# Substitutions in a nanobody against ribosomal protein mL49

The target is large ribosomal subunit protein mL49 from Piroplasmida.

Target sequence: MILRRPFSTLQRELAKSIQSKIDAIPFHINRTASGNLAVFVKYRHNNNLAYTYVQKVKGNRKILKQELQVLLGNCRIMDTRNAFVIQGNYKNLIVKYLKSIGF

Starting nanobody, numbered sequentially along the chain: QLQLVESGGGLVQPGGSLRLSCEASGFDFIFALMAWYRQAPGKQRELVAFIYPSGNANYADSVKGRFTISRDNAKNTVYLQMNSLRPEDTAIYYCAKTRLLRFLGSDDYWGKGTPVTVSS

Here is the predicted structure of the unmutated complex.
Amino acid sequence: MILRRPFSTLQRELAKSIQSKIDAIPFHINRTASGNLAVFVKYRHNNNLAYTYVQKVKGNRKILKQELQVLLGNCRIMDTRNAFVIQGNYKNLIVKYLKSIGF
Amino acid sequence: QLQLVESGGGLVQPGGSLRLSCEASGFDFIFALMAWYRQAPGKQRELVAFIYPSGNANYADSVKGRFTISRDNAKNTVYLQMNSLRPEDTAIYYCAKTRLLRFLGSDDYWGKGTPVTVSS
Repeated sequence: MILRRPFSTLQRELAKSIQSKIDAIPFHINRTASGNLAVFVKYRHNNNLAYTYVQKVKGNRKILKQELQVLLGNCRIMDTRNAFVIQGNYKNLIVKYLKSIGF
Repeated sequence: QLQLVESGGGLVQPGGSLRLSCEASGFDFIFALMAWYRQAPGKQRELVAFIYPSGNANYADSVKGRFTISRDNAKNTVYLQMNSLRPEDTAIYYCAKTRLLRFLGSDDYWGKGTPVTVSS
């Protein structure tokens, strides 16, 4: 489930896609001392592999993980308590999302 | 003001190809989950393919390997490339946007559909 959803499960979720608006966001992303969102990319294996990190998450980390999973699709999001770690370069999309919801 | 306009449907022989397009306006396309559904006469509407904001895509087993969904965020457009078409692919094809993000996005919306007929 975390790495890949069966198509029939996604079909049911899309059929239920009418959702009430949620007014309160149950998590918070603190900014760095320089004022930036703590979202960055590290490259490994001679720049062949990119990893996106999301740090400084407070509150309900599970809900943010679920939102990132919907945003990104079939990718693994690892929660290390200090960061979400995601294989791939998704910095620009994640930063745009976080800014769009008020961070 | 929200619109989804499908095009590219028509009549094609078995084994042929069609490319459907869906041009979107009136919402923030880059955060939308976009989908193609189809409905054949006398059948329930079924999900064919969908594409996440990231560009990752999933397909129904019946079309896997034959159909490709894609998006062009600069043109606010989603596509369905349909190859190796079969008579059972005959349906009205609907573009849809889906709200799965809890804190961002607008309500679900469906296009008017574009008919596809696969017949010898």

All structures and binding outcomes here are computer predictions, not measurements.

## Variant 1

Binder Pro53 in CDR2 touches target Leu71 and Leu93. Binder Arg102 in CDR3 touches target Ile22 and hydrogen-bonds to Gln66 and, through its backbone, Glu67. Is the binder improved by changing proline 53 to tyrosine and arginine 102 to asparagine?

Prediction: It appears not; modelled binding worsens sharply. No reliable pose emerges, and neither substitution can be blamed alone. The starting design remains the current lead.

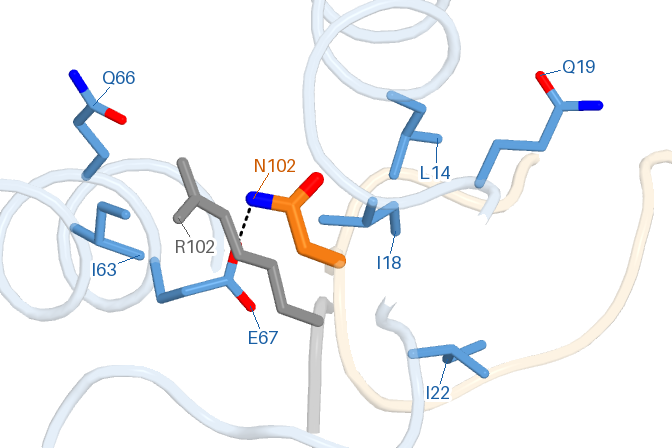
Arginine 102 (gray, old) to asparagine (orange, new), with target Ile22, Gln66 and Glu67 (blue). In every panel, a dashed line is a polar contact in that particular model; the description keeps to bonds found in a majority of the models.

## Variant 2

Binder Tyr52 in CDR2 rests against target Val70, Leu72 and Gly73. How does tyrosine 52 to methionine rate as a modification?

Prediction: Very harmful, most likely, and it is dropped. The binder cannot be placed with confidence. A flexible chain may be a poor substitute for the flat ring and its hydroxyl.

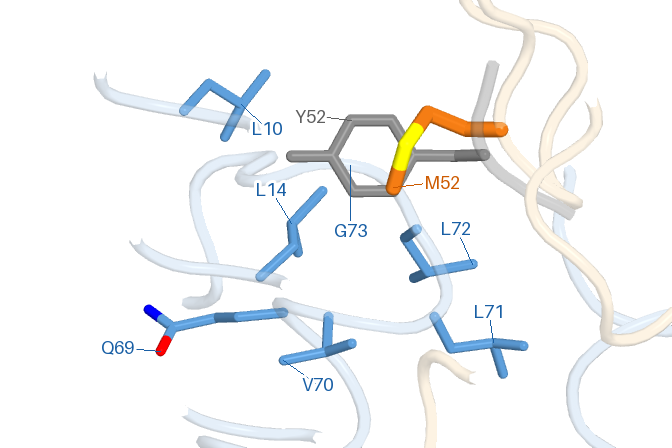
Tyrosine 52 to methionine, with target Val70, Leu72 and Gly73.

## Variant 3

Binder Phe103 in CDR3 sits among target Ile22, Ile25, Pro26, Phe27, Ile63 and Glu67. Does changing phenylalanine 103 to glycine weaken the predicted interaction?

Prediction: Yes, the computed interaction weakens greatly, and the lead stands. No dependable pose remains, probably because glycine leaves this largely hydrophobic pocket empty and loosens the loop.

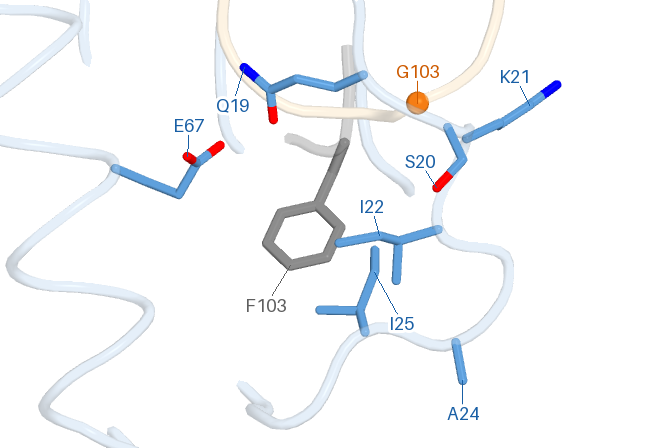
Phenylalanine 103 to glycine, overlaid on the earlier pose, with target Ile22, Ile25 and Glu67.

## Variant 4

Binder Tyr52 still lies against target Val70, Leu72 and Gly73. What effect does changing tyrosine 52 to arginine have on predicted affinity?

Prediction: Computed affinity falls steeply, and tyrosine stays. The pose is uncertain. Arginine offers length and hydrogen bonds, but like methionine it lacks the ring, and its charge may suit this nonpolar patch poorly.

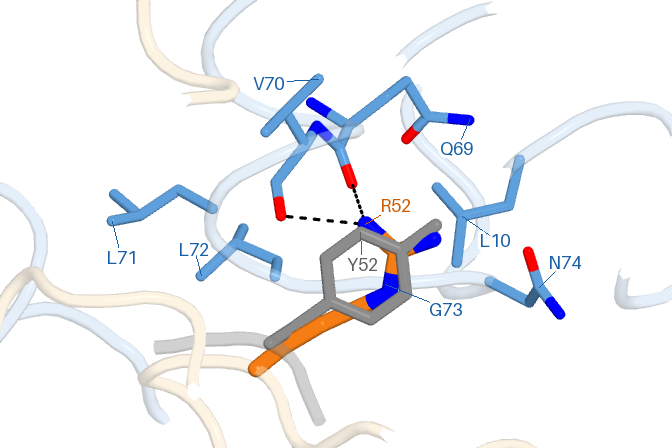
Tyrosine 52 to arginine, with target Val70, Leu72 and Gly73.

## Variant 5

Binder Asp108 in CDR3 touches target Ser17. Is the binder improved by changing aspartate 108 to asparagine?

Prediction: It appears not; modelled binding hardly changes, so the lead is kept. Asn108 hydrogen-bonds to the backbone of target Lys16, and binder Arg99 to that of target Gln19. The negative charge seems dispensable, and new hydrogen bonds need not bring a net gain.

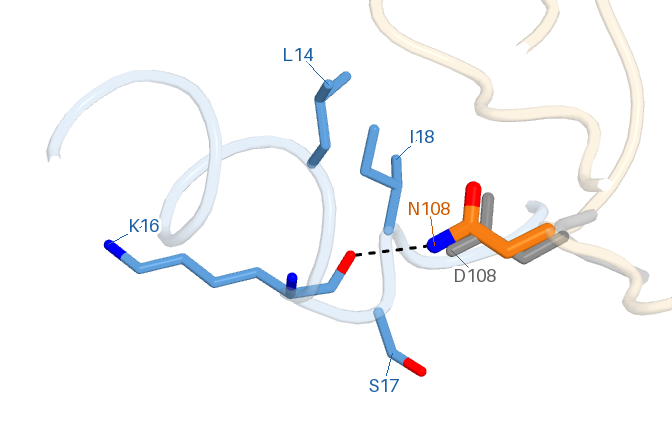
Aspartate 108 to asparagine, with target Lys16 and Ser17.

## Variant 6

Binder Ser54 in CDR2 hydrogen-bonds to the backbone of target Leu71 and Leu72 and touches Tyr90. How would you rate serine 54 to asparagine?

Prediction: Harmful, most likely, and it is not kept. Asn54 retains the bond to target Leu72 but loses Leu71 and Tyr90, while binder Tyr52 and Asn56 let go of target Leu72. The amide may disturb the close fit that serine allows.

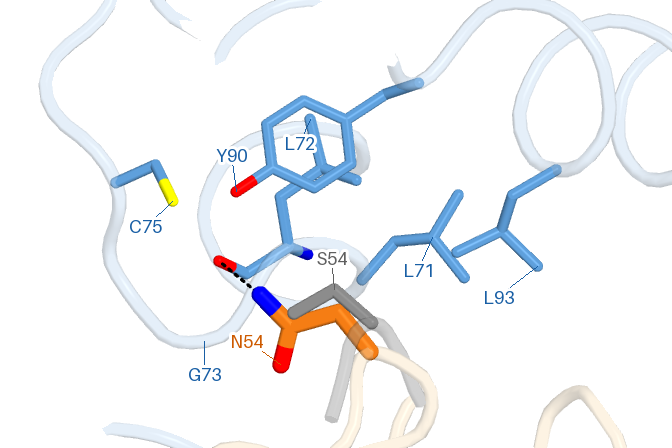
Serine 54 to asparagine, with target Leu71, Leu72 and Tyr90.

## Variant 7

Binder Tyr59 in CDR2 grazes target Phe7, and binder Thr98 in CDR3 touches target Leu14. Does changing tyrosine 59 to phenylalanine and threonine 98 to tyrosine weaken the predicted interaction?

Prediction: No, the modelled interaction tightens, and this becomes the current lead. Both positions keep their partners. Binder Arg99 gains a backbone hydrogen bond with target Ile18, and binder Asn58 and Leu100 reach target Leu10 and Ser17, respectively. The larger Tyr98 may settle CDR3 against the target helix, though neither substitution is tested alone.

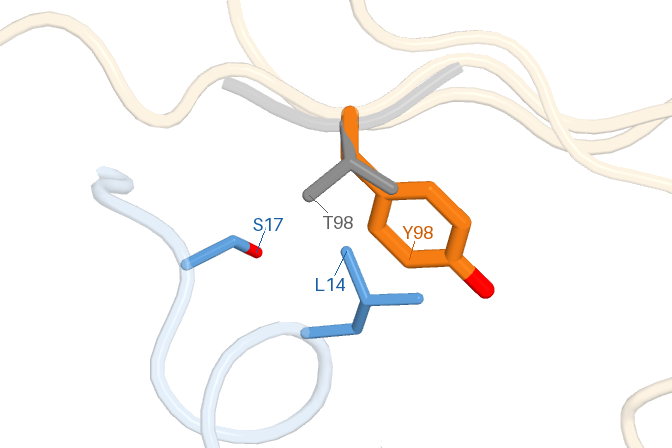
Threonine 98 to tyrosine, with target Leu14 and Ser17.

## Variant 8

In the current lead, binder Phe103 contacts target Asp23 through Phe27, Ile63 and Glu67. How does changing phenylalanine 103 to tyrosine affect predicted affinity?

Prediction: No discernible effect is computed, and phenylalanine stays. Tyr103 occupies nearly the same pocket, trading target Ala24 for Ile22. The shared aromatic ring probably does the work, with the hydroxyl merely tolerated.

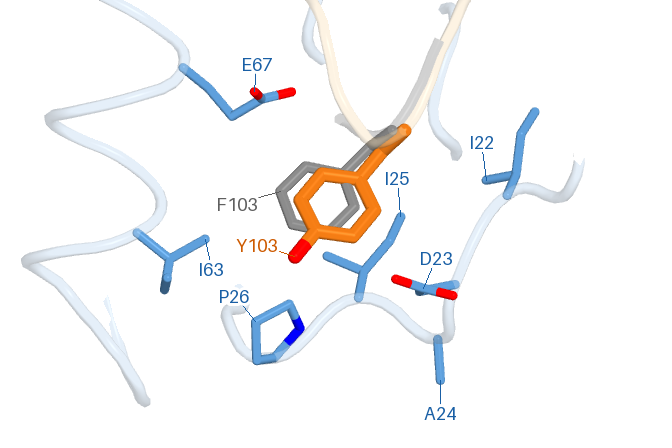
Phenylalanine 103 to tyrosine, with target Ile22, Ile25 and Ile63.

## Variant 9

Binder Leu33 in CDR1 touches target Leu14, and binder Leu104 in CDR3 lies against target Tyr97, Ser100 and Ile101. Is the binder improved by changing leucine 33 to isoleucine and leucine 104 to glycine?

Prediction: It appears not; expected binding is far poorer, and both are discarded. Ile33 only brushes target Val70, Gly104 scarcely reaches target Ile101, and binder Arg99 loses target Ile18. Lost hydrophobic contact at either position could be responsible.

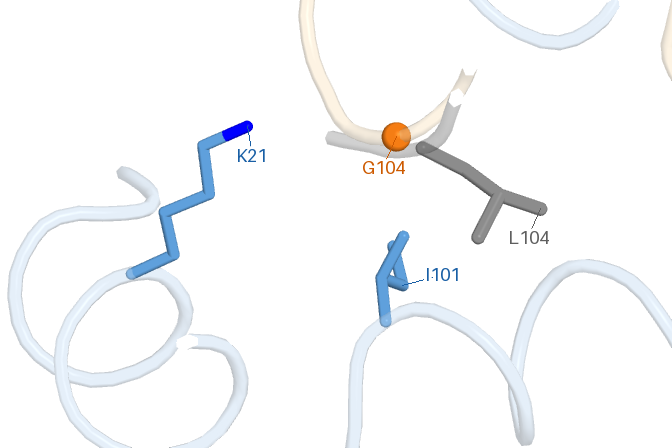
Leucine 104 to glycine, the old binder overlaid on the new pose, with target Lys21 and Ile101.

## Variant 10

Binder Tyr52 continues to cover target Val70, Leu72 and Gly73. How does tyrosine 52 to leucine rate?

Prediction: Very harmful, most likely, so the lead holds. The pose shifts, Leu52 only skims target Gln11 and Gly73, and binder Arg99 loses its backbone bond with target Ile18. Taken with methionine and arginine, this suggests that neither hydrophobicity nor length replaces tyrosine's ring and hydroxyl.

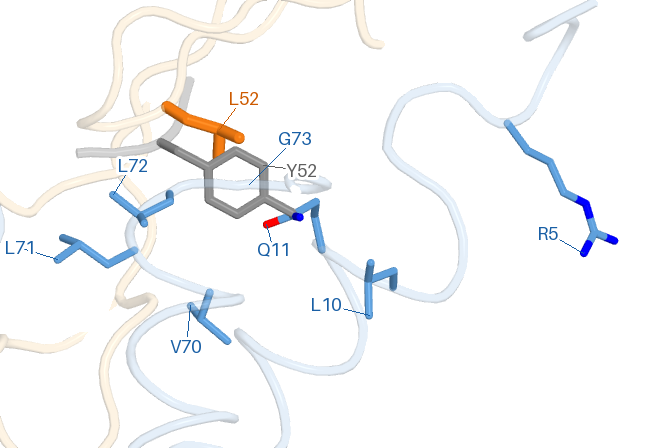
Tyrosine 52 to leucine, with target Gln11, Val70 and Gly73.

## Variant 11

Binder Ser54 now hydrogen-bonds to the backbone of target Leu72 and touches Tyr90. Does changing serine 54 to tryptophan weaken the predicted interaction?

Prediction: No, the computed interaction tightens, giving a new lead. The pose shifts, and Trp54 lies on target Val70 and Gly73. Binder Tyr52 now hydrogen-bonds to target Ser17, and binder Leu47 and Phe50 gain target Leu10 and Glu13, respectively, although binder Phe31 and Leu47 give up some earlier contacts. Unlike asparagine, the broad indole may offer enough nonpolar surface to support a different seating.

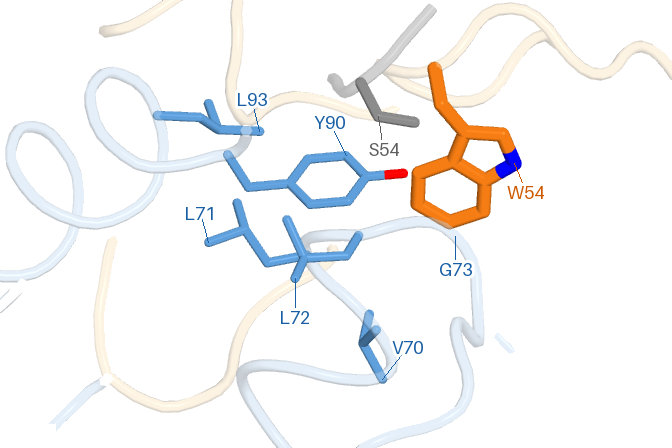
Serine 54 to tryptophan, with target Val70, Leu72 and Gly73.

## Variant 12

Binder Phe59 grazes target Leu10, while binder Phe103 fills the pocket around target Ile22, Ile25, Phe27 and Ile63. What happens to predicted affinity on changing phenylalanine 59 to tyrosine and phenylalanine 103 to glycine?

Prediction: Modelled affinity drops sharply, and neither is kept. No trustworthy pose is found. Gly103 is the likelier cause, since it does similar damage alone in variant 3.

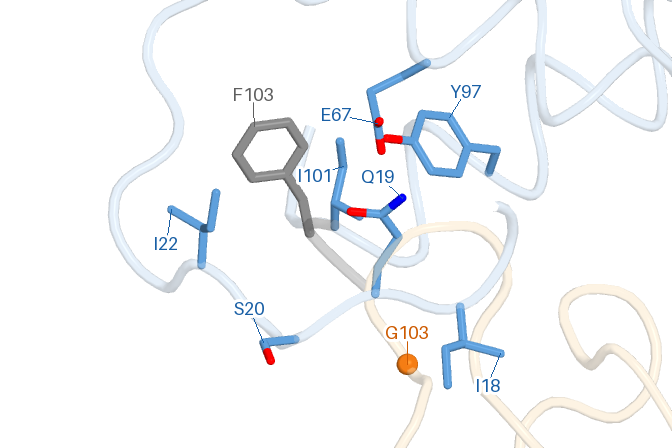
Phenylalanine 103 to glycine, overlaid on the earlier pose, with target Ile22 and Glu67.

## Variant 13

Binder Phe103 contacts target Ile22, Ile25, Pro26, Phe27, Ile63 and Glu67. Is the binder improved by changing phenylalanine 103 to leucine?

Prediction: It appears not; computed binding worsens greatly, and the lead stands. Leu103 stays in the pocket and reaches target Ile101 but misses Pro26 and Ile63. Binder Arg102 also loses its salt bridge with target Glu67. Since tyrosine is tolerated, the pocket seems to need a large, flat ring.

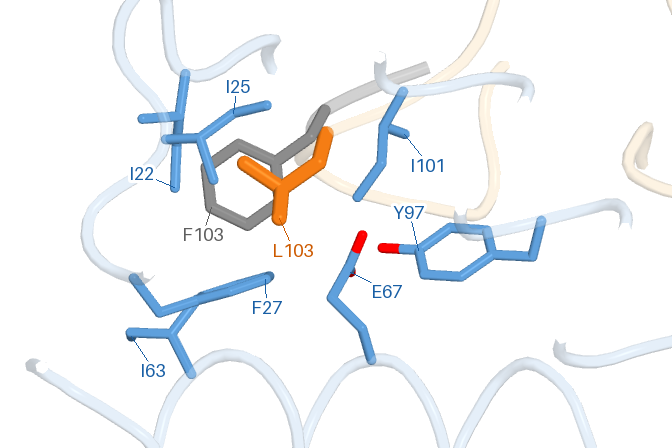
Phenylalanine 103 to leucine, with target Ile25, Phe27 and Ile63.

## Variant 14

Binder Tyr98 lies across target Leu14 and Ile18. How would you rate tyrosine 98 to asparagine?

Prediction: Harmful, most likely, so tyrosine stays. Asn98 keeps target Ile18 but loses Leu14, and binder Leu100 parts from target Ser17. A small polar residue probably covers this hydrophobic patch less well, which also fits the gain in variant 7.

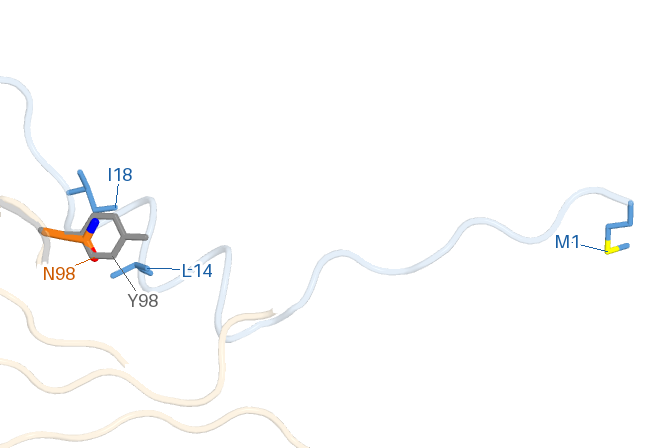
Tyrosine 98 to asparagine, with target Leu14 and Ile18.

## Variant 15

Binder Arg99 in CDR3 hydrogen-bonds to the backbone of target Gln19 through both its main chain and side chain, and touches target Lys21. Does changing arginine 99 to phenylalanine weaken the predicted interaction?

Prediction: Yes, the modelled interaction is far weaker, and arginine is retained. Phe99 makes only glancing contact with target Ile18 and Gln19. Its ring cannot donate arginine's hydrogen bond, which may also help hold the two backbones together.

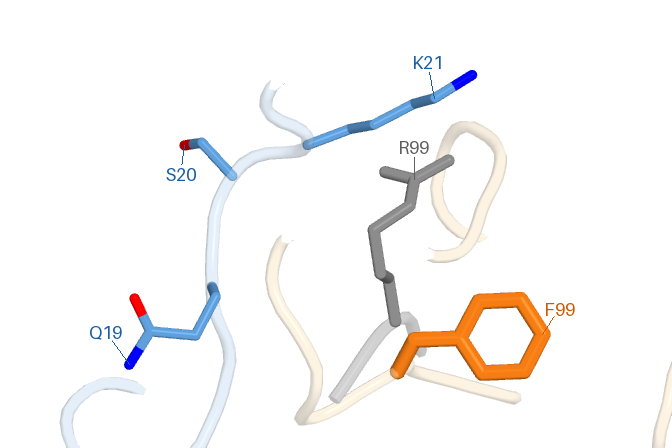
Arginine 99 to phenylalanine, with target Gln19, Ser20 and Lys21.

## Variant 16

Binder Phe103 occupies the pocket by target Ile22 and Ile63, and binder Leu104 meets target Tyr97, Ser100 and Ile101. How does changing phenylalanine 103 to arginine and leucine 104 to serine affect predicted affinity?

Prediction: Expected affinity decreases greatly, and the lead is unchanged. No reliable pose results. Polar side chains probably suit these hydrophobic surfaces poorly, though their separate effects are unknown.

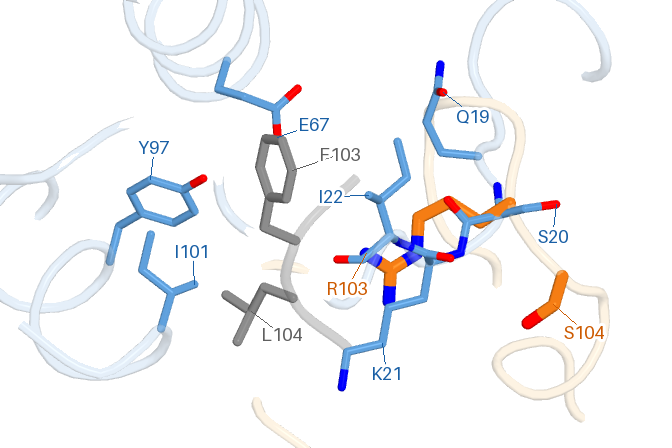
Phenylalanine 103 to arginine and leucine 104 to serine, overlaid on the earlier pose, with target Ile22, Tyr97 and Ile101.

## Variant 17

Binder Trp54 covers target Val70 and Gly73, and binder Leu101 in CDR3 nestles among target Glu67, Val70, Leu71 and Tyr97. Is the binder improved by changing tryptophan 54 to serine and leucine 101 to glycine?

Prediction: It appears not; modelled binding is much worse, and both are dropped. Ser54 regains target Leu72 and Tyr90, Gly101 makes only faint contacts, and binder Arg99 loses its backbone pairing with target Gln19. Serine undoes variant 11, and removing the leucine side chain probably adds to the cost.

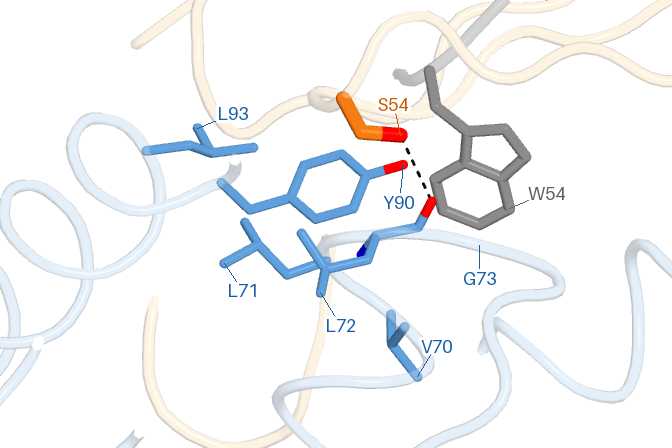
Tryptophan 54 to serine, with target Val70, Leu72 and Tyr90.

## Variant 18

Binder Trp54 rests on target Val70 and Gly73, and binder Phe103 in the pocket around target Ile22 and Ile25. How do tryptophan 54 to serine and phenylalanine 103 to glycine rate together?

Prediction: Very harmful, most likely, and the lead stands. The pose shifts, Ser54 hydrogen-bonds to the backbone of target Leu71 and Leu72, and Gly103 hardly reaches target Ile22. Variants 3 and 11 suggest that both lost rings contribute.

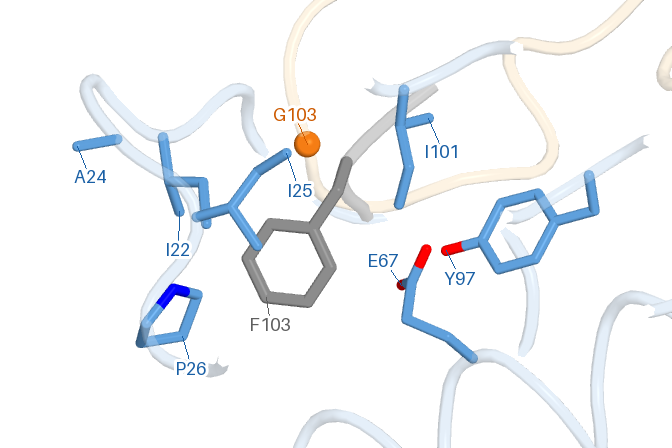
Phenylalanine 103 to glycine, with target Ile22, Ile25 and Pro26.

## What this target wants from a binder

The best design is variant 11, predicted to bind far better than the start, with a confidently modelled interface. It carries serine 54 to tryptophan, tyrosine 59 to phenylalanine and threonine 98 to tyrosine.

Final sequence: QLQLVESGGGLVQPGGSLRLSCEASGFDFIFALMAWYRQAPGKQRELVAFIYPWGNANFADSVKGRFTISRDNAKNTVYLQMNSLRPEDTAIYYCAKYRLLRFLGSDDYWGKGTPVTVSS

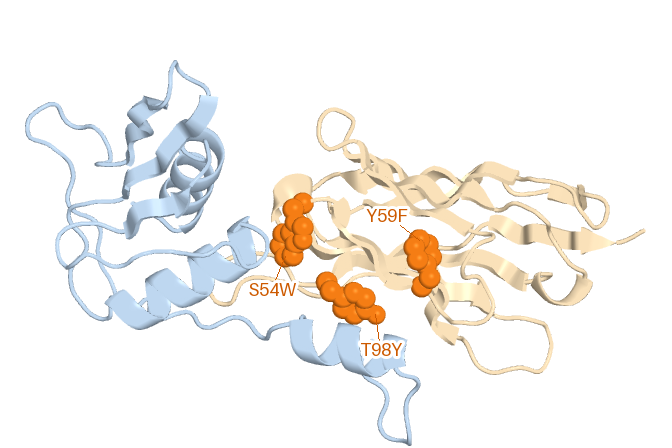
The final complex, with the target pale blue, the binder pale orange and the side chains that differ from the start as orange spheres.

The predictions favor an interface built around CDR3. Binder position 103 needs an aromatic ring, phenylalanine or tyrosine, for the pocket lined by target Ile22, Ile25, Pro26, Phe27 and Ile63. Binder Tyr98 covers target Leu14 and Ile18, and binder Arg99 holds the backbone of target Gln19. Binder Leu101 and Leu104 against target Tyr97, and binder Arg102 against target Glu67, also look worth keeping, although each is changed only alongside another residue.

In the binder's CDR2, the predictions favor tyrosine at 52 and tryptophan at 54, while position 59 makes little contact. They disfavor nonaromatic replacements at binder positions 52 and 103, even hydrophobic ones, as well as asparagine at 54 or 98, phenylalanine at 99, and designs that trade CDR3's hydrophobic side chains for glycine, serine or arginine.